# Binding the helical face and terminal strand of a viral PadR protein

This site on a viral PadR N-terminal domain-containing protein posed a mixed chemical problem. A binder had to satisfy the backbone of an exposed strand while covering a nonpolar helical surface bordered by charges. All structures and outcomes here came from computation, and none was measured in an assay.

Target sequence: MRLIPQDWRELSALERDVLVGFAAHDEPTTTYQIYTEVNPEKDPNSVYKPARKLKEKGYLEQVAEGDENYEGDPVQITDKGRDLVKQAVVDPALKVK

Starting minibinder: MLEIRWPYGTTEYEFEVSGTDVEGIVRESRERLREMGVSPPLRRYMLKLIRAAVRKMMAEMAQ

Co-folded model of the target and the binder:
Amino acid sequence: MRLIPQDWRELSALERDVLVGFAAHDEPTTTYQIYTEVNPEKDPNSVYKPARKLKEKGYLEQVAEGDENYEGDPVQITDKGRDLVKQAVVDPALKVK
Amino acid sequence: MLEIRWPYGTTEYEFEVSGTDVEGIVRESRERLREMGVSPPLRRYMLKLIRAAVRKMMAEMAQ
């Protein structure tokens, strides 16, 4: 029997989509890139606020490679965030017929 | 024919693909997930897991 983590259930649907979006990337990416993948028909701010909340909870972190900060600053999922996604999104089951 | 089943929250995604190699199966799976309304970020994540699972399955069958 699989239990859905309490921390996952406390996330909004948009927060879940954003977190999974970052989890799908193997390297740091930008919040704008995630916006284009998650919610491109709406204002970019629809994703920036959920992303900020995920950072406050420790699921995302900013990757600094210099002193410049702008809209495209790299962000990545943390180990804590990746573990949460793995608990909530299990591996597929395959059956050859 | 390969049946793929995936629980996600209260939803279970289930579909079949006929591809015979890893990338063909992944490509067909992408279209099936899109047709079922799986969002792009979740679809991208699910495809990573499908690719890995299919590679493992095919490696085990080759022994």
């Amino acid at each position: 029997m699989r239990l859905i983590p309490q921390d996952w259930r406390e996330l909004s649907a948009l927060e879940r989509d954003v977190l999974v979006g970052f989890a799908a990337h193997d390297e740091p990416t930008t919040t704008y890139q995630i916006y284009t993948e998650v919610n491109p028909e709406k204002d970019p701010n629809s994703v920036y606020k959920p992303a900020r909340k995920l950072k406050e909870k420790g699921y995302l972190e900013q990757v600094a490679e210099g002193d410049e900060n702008y809209e495209g600053d790299p962000v990545q999922i943390t180990d804590k965030g990746r573990d949460l996604v793995k608990q909530a999104v299990v591996d597929p089951a395959l059956k050859v017929k | 024919m390969l049946e793929i089943r995936w629980p996600y929250g209260t939803t279970e995604y289930e579909f079949e693909v006929s591809g015979t190699d890893v990338e063909g199966i992944v490509r067909e799976s992408r279209e099936r997930l899109r047709e079922m309304g799986v969002s792009p970020p979740l679809r991208r994540y699910m495809l990573k897991l499908i690719r890995a699972a299919v590679r493992k399955m095919m490696a085990e069958m080759a022994q």

The binder's first strand paired with target A93, K95 and K97, and its second helix lay across the target's helices, reaching target P92 and L94. Each round made replacements in the current lead, the best binder design up to that point.

## The helical face and the strand edge

Round 1 combined E16→D, P41→E, R44→S and Y45→F. E16 and R44 had formed salt bridges with target K97 and E37, P41 had touched target D17 and V38, and Y45 had covered target V20, A23, A24, V85 and V89. The variant was a far poorer predicted binder and could not be placed reliably. Adding an acid and removing a base near target carboxylates may have contributed.

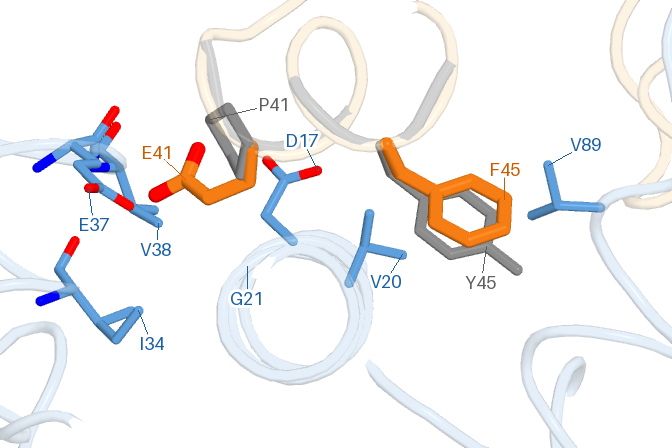
Y45→F and P41→E, overlaid on the starting pose near target D17, V20, V38 and V89, with old side chains gray, new ones orange and target residues blue. Only one of the repeated predictions is pictured each time, with dashes for its possible hydrogen bonds; the text goes by what most predictions agree on, which may be fewer bonds.

Round 2 tried P7→Q, where the proline had rested against target V90. This design was predicted to bind far more tightly and became the current lead. Binder Q7 and G9 gained backbone hydrogen bonds to target V90 and A88, while binder T10 reached target I4 and binder M46 reached target P92. Binder W6 let go of target V89 and V90. Proline lacks an amide hydrogen, so supplying one probably extended the strand pairing.

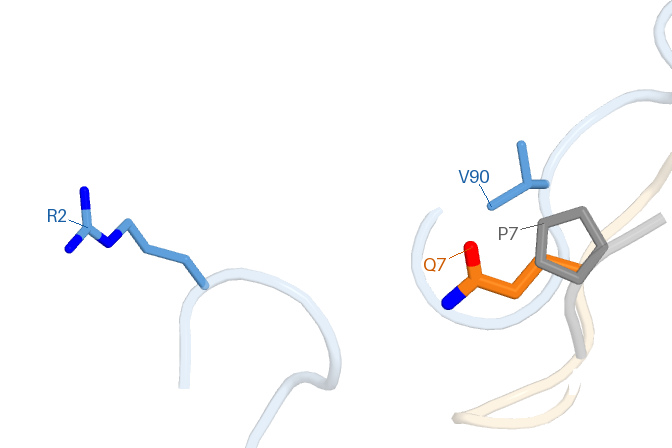
P7→Q beside target R2 and V90.

Q7→E, in round 3, placed a charge on the residue paired with target V90. It was predicted to be harmless, but was not kept. The pairing survived, and target R2 gained a salt bridge to binder E7 and a hydrogen bond to binder G9. The cost of desolvating the charges may have offset these gains.

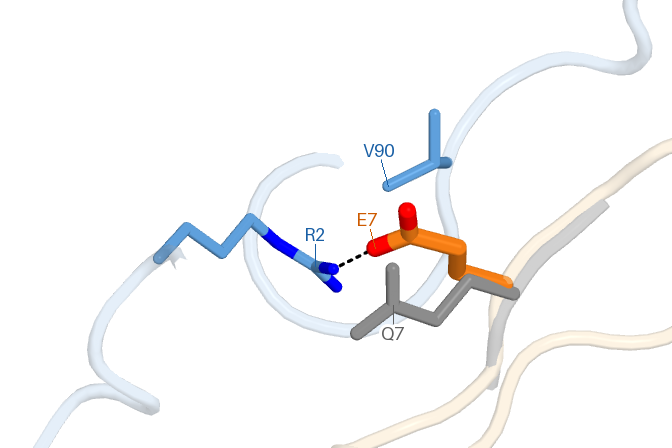
Q7→E beside target R2 and V90.

Round 4 made I50→Q, where the isoleucine had leaned on target P92. Predicted binding was far weaker. The glutamine only grazed that proline, and binder M46 and L49 also lost contact with it, suggesting that isoleucine had supported a small hydrophobic cluster.

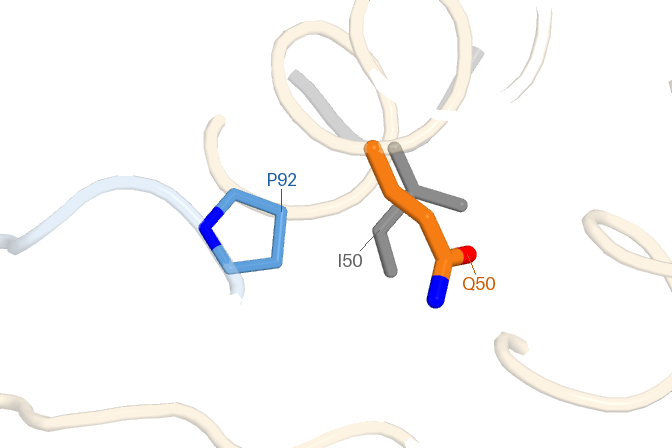
I50→Q beside target P92.

## The paired strand and its flanks

Round 5 joined R5→V to Q7→Y, at residues whose backbones bonded to target A93 and V90. The result was a poorer predicted binder. Both bonds persisted and the tyrosine also touched target R2, so the contacts did not explain the decline.

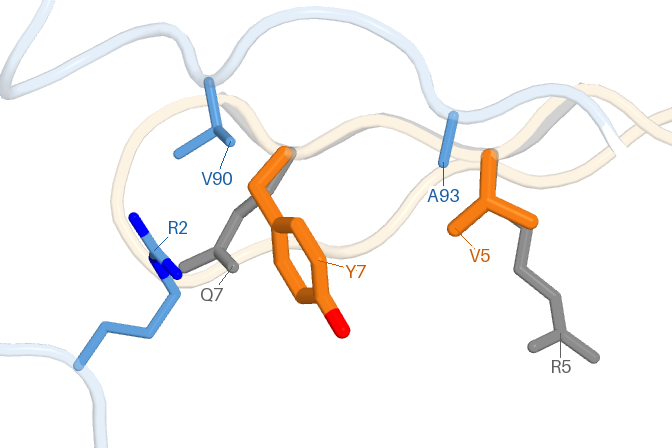
Q7→Y and R5→V with target R2, V90 and A93.

In round 6, R5→G altered the partner of target A93, and A53→V enlarged a side chain touching target L94. Together they were predicted to be harmful. Both contacts remained, but glycine may have loosened the strand, or valine may have suited the helix less well.

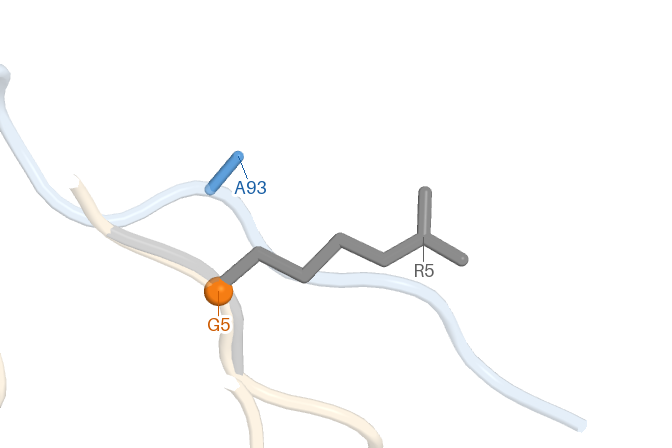
R5→G opposite target A93.

Round 7 introduced Q7→P, M36→F, S39→T and V54→A. Q7 had paired with target V90, S39 and V54 had only brushed target D17 and L94, and M36 had no lasting partner. The variant was predicted to bind far more weakly. The backbone bonds gained in round 2 disappeared, making proline the likeliest cause, although it did not return alone.

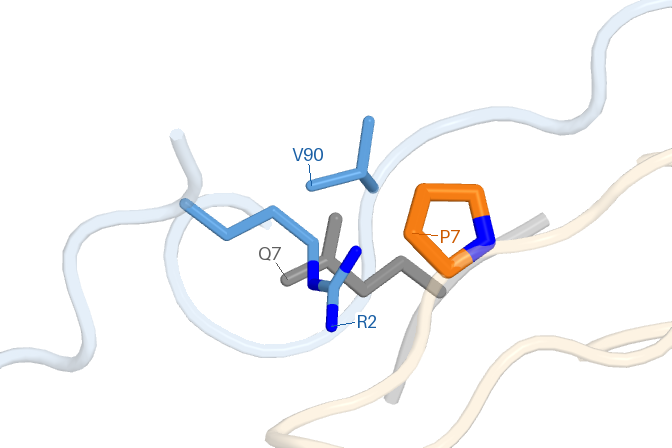
Q7→P beside target R2 and V90.

M1→E, W6→Y, E16→D and I50→W made up round 8. M1 and E16 had engaged target K97, while W6 and I50 had touched target P92. The set was predicted to be very harmful. Those contacts survived, but binder M46 left target P92 and binder K48 lost a hydrogen bond to target A23. The bulky tryptophan may have displaced the helix, though its effect was not isolated.

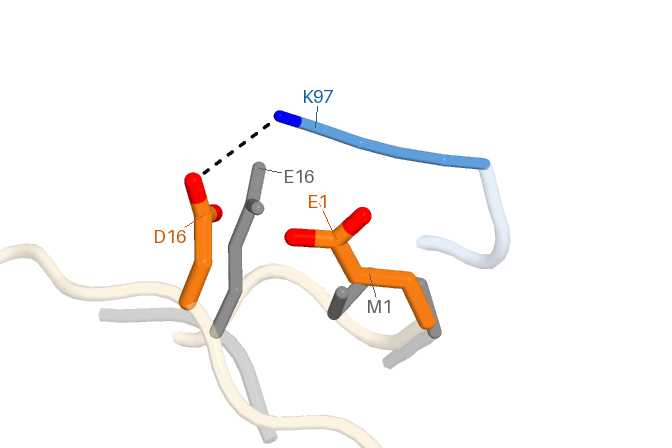
M1→E and E16→D around target K97.

Round 9 tested Q7→K, Y45→I, V54→I and K56→E. Q7 had paired with target V90 and Y45 had covered the patch around target V20, whereas V54 and K56 made little or no contact. A far poorer predicted binder resulted, with no dependable bound arrangement. Losing the aromatic ring or placing lysine near target R2 could have contributed.

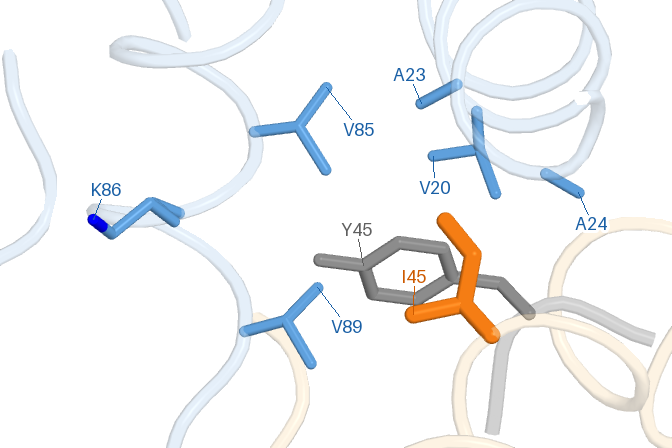
Y45→I with target V20, A23, A24, V85 and V89.

## The binder's strands and the target's tail

Round 10 applied E16→V to the salt-bridge partner of target K97. Predicted binding was essentially unchanged, and the current lead stayed. Valine made no stable contact, so this bridge appeared dispensable.

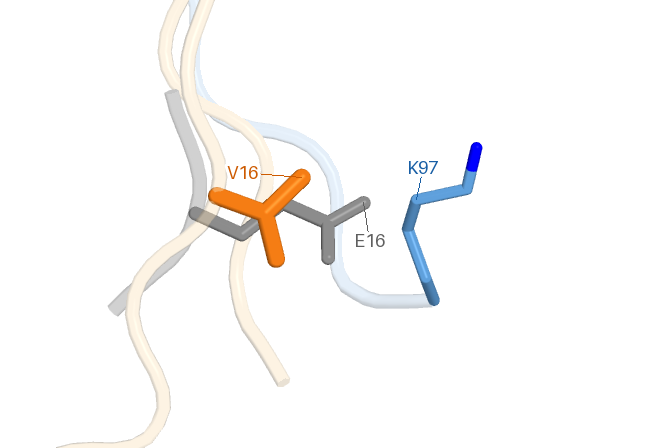
E16→V near target K97.

Round 11 paired W6→T, at a residue touching target P92, with E14→V, outside the interface. The design was a better predicted binder, and both replacements were carried forward. T6 kept the proline contact and hydrogen-bonded to the backbone of target V90. Binder L2 gained target L94, and binder M46 moved from target P92 to V89. The new bond may have helped, as may the strand preference of both β-branched residues.

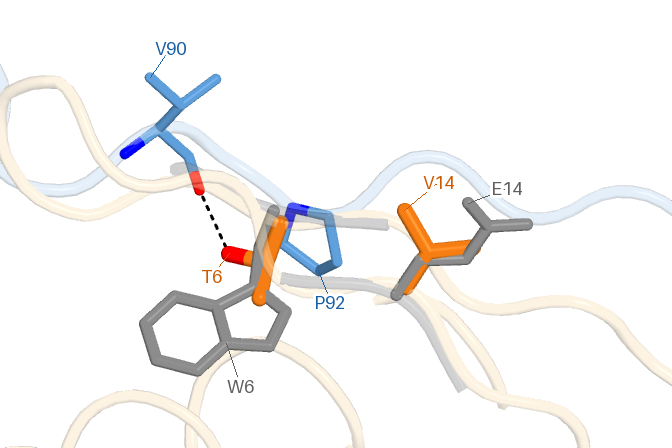
W6→T and E14→V with target V90 and P92.

In round 12, V22→A trimmed a residue with no steady target contact, and V54→A one that skimmed target L94. The pair was predicted to be harmless and was not adopted. Both positions stayed peripheral, and binder L42 lost contact with target V89 at no evident cost.

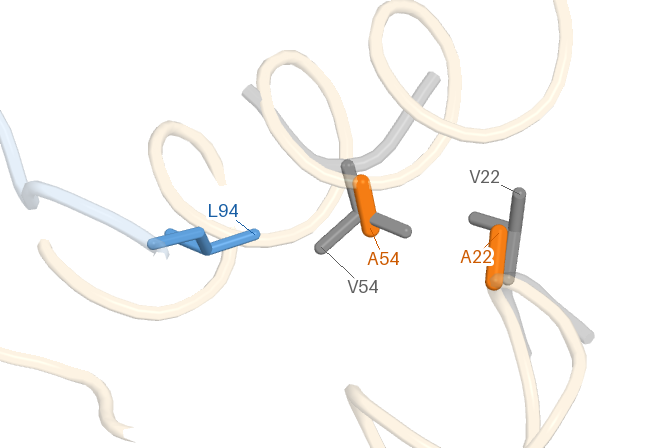
V54→A and V22→A with target L94.

Round 13 made L2→Q and E16→Y. L2 had lain along target L94, K95 and V96, and E16 had bridged to target K97. The variant was predicted to bind more weakly. Y16 still touched the lysine, but Q2 scarcely met the strand, and binder I4 and A53 lost target L94. Since the bridge had seemed dispensable, lost nonpolar packing was the likelier explanation.

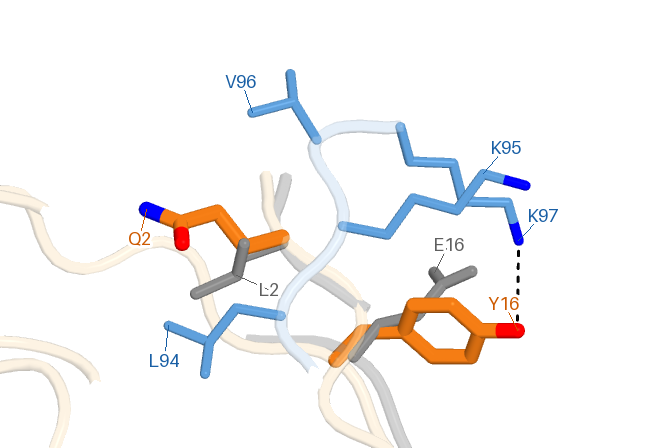
L2→Q and E16→Y along target L94 to K97.

Round 14 examined V22→A alone, away from the interface. It was predicted to be neutral, leaving the current lead in place. Like valine, the alanine had no persistent target partner.

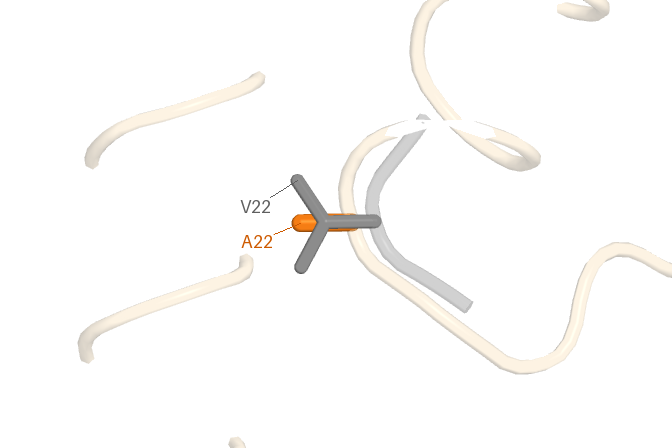
V22→A, with no target residue near enough to draw.

## The nonpolar patch and its charged rim

Round 15 combined M1→K, Y8→F, P40→K and R44→Y. M1 had paired with target K97, and Y8 had touched target W8 and V89. P40 had grazed target E37, with which R44 formed a salt bridge. Predicted binding weakened greatly. K1 and F8 retained their partners, but Y44 lost the bridge and hardly reached target A24, a plausible though unproven cause.

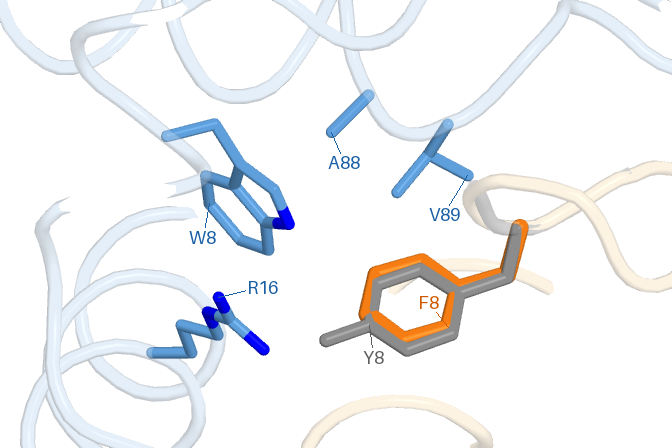
Y8→F among target W8, R16, A88 and V89.

Round 16 brought Q7→E, S18→E, D21→T and L49→Q. Q7 had paired with target V90, L49 had touched target P92, and the two loop residues had no regular contacts. The combination was predicted to be helpful and became the current lead. E7 bridged to target R2, and Q49 stayed against target P92 as binder T6 left it. Because Q7→E alone had been neutral earlier, the gain could not be assigned to that bridge.

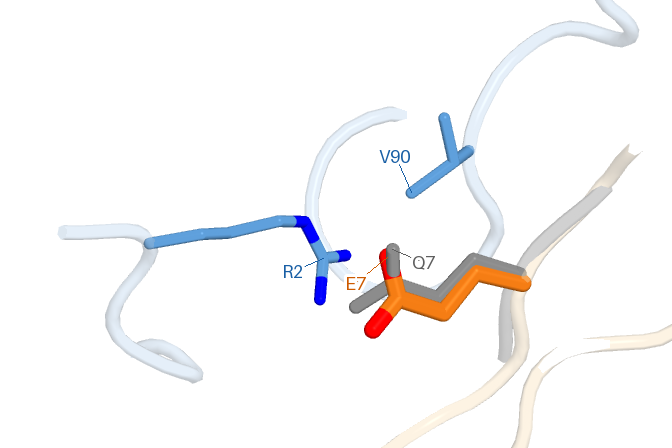
Q7→E with target R2 and V90.

Round 17 introduced E3→S, I4→M, E7→I and M46→V. E3 had paired with target K95, binder I4 and M46 had touched target L94 and V89, and E7 had engaged target R2 and V90. This was a far poorer predicted binder. Strand pairing held, but the salt bridge vanished, V46 made only glancing contacts, and binder K48 lost target A23 and A24. These losses may have acted together.

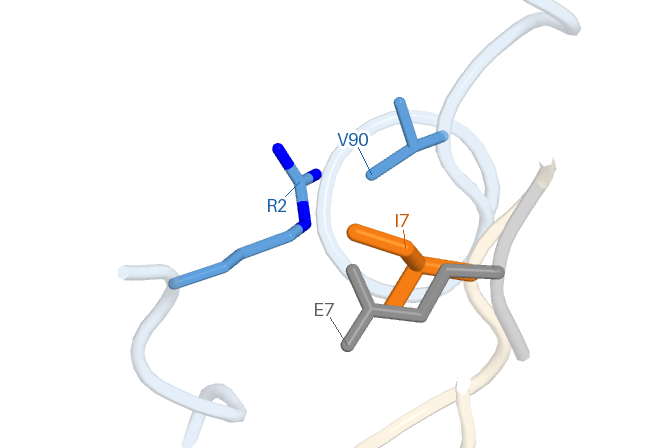
E7→I beside target R2 and V90.

In round 18, Y45→L changed the residue covering the helical patch, and Q49→H a neighbor of target P92. The design was predicted to bind more weakly and was set aside. H49 kept its contact, but L45 missed target V85 and binder M46 lost target V89. Leucine perhaps filled the patch less completely than tyrosine.

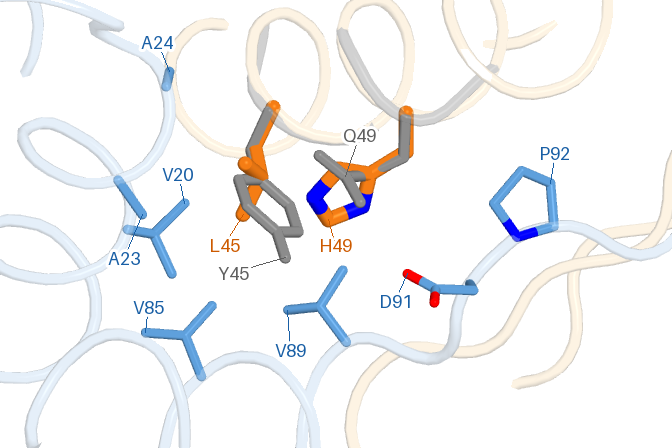
Y45→L and Q49→H with target V20, A23, A24, V85, V89 and P92.

## The interface as a whole

The best design came from round 16 and was a far better predicted binder than the start. Its net replacements were W6→T, P7→E, E14→V, S18→E, D21→T and L49→Q.

Final sequence: MLEIRTEYGTTEYVFEVEGTTVEGIVRESRERLREMGVSPPLRRYMLKQIRAAVRKMMAEMAQ

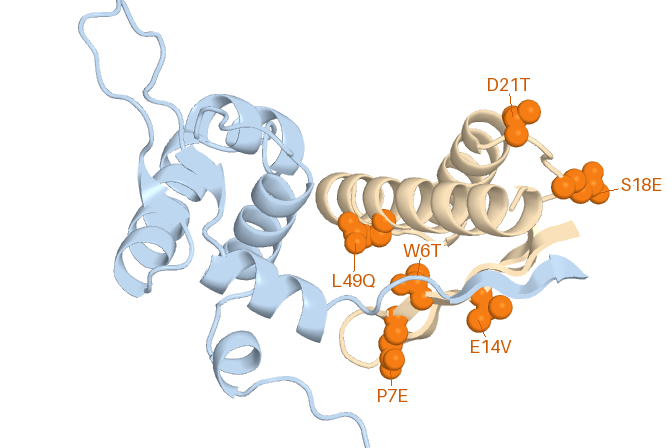
The final complex, with the target pale blue, the binder pale orange and side chains that differ from the start as orange spheres.

The predictions favored a binder whose positions 1, 3, 5, 7 and 9 paired through the backbone with target K97, K95, A93, V90 and A88. The clearest gain came from replacing proline at position 7, where glutamine and glutamate both served. Threonine suited position 6, and Y8 lay against target W8 and V89. Nonpolar side chains were favored at binder L2 and I50, facing target V96 and P92, while position 49 accepted glutamine. On the helical face, the preferred arrangement had binder Y45 and M46 covering the nonpolar patch, with binder R44 and K48 meeting target E37 and D26. Binder positions 16, 22 and 54 tolerated some change.

The predictions argued most directly against proline at position 7 and glutamine at 50. With less certainty, because the replacements came in groups, they also disfavored a polar residue at 2, an acid at 41, loss of arginine at 5 or 44, smaller side chains at 45 or 46, and tryptophan at 50.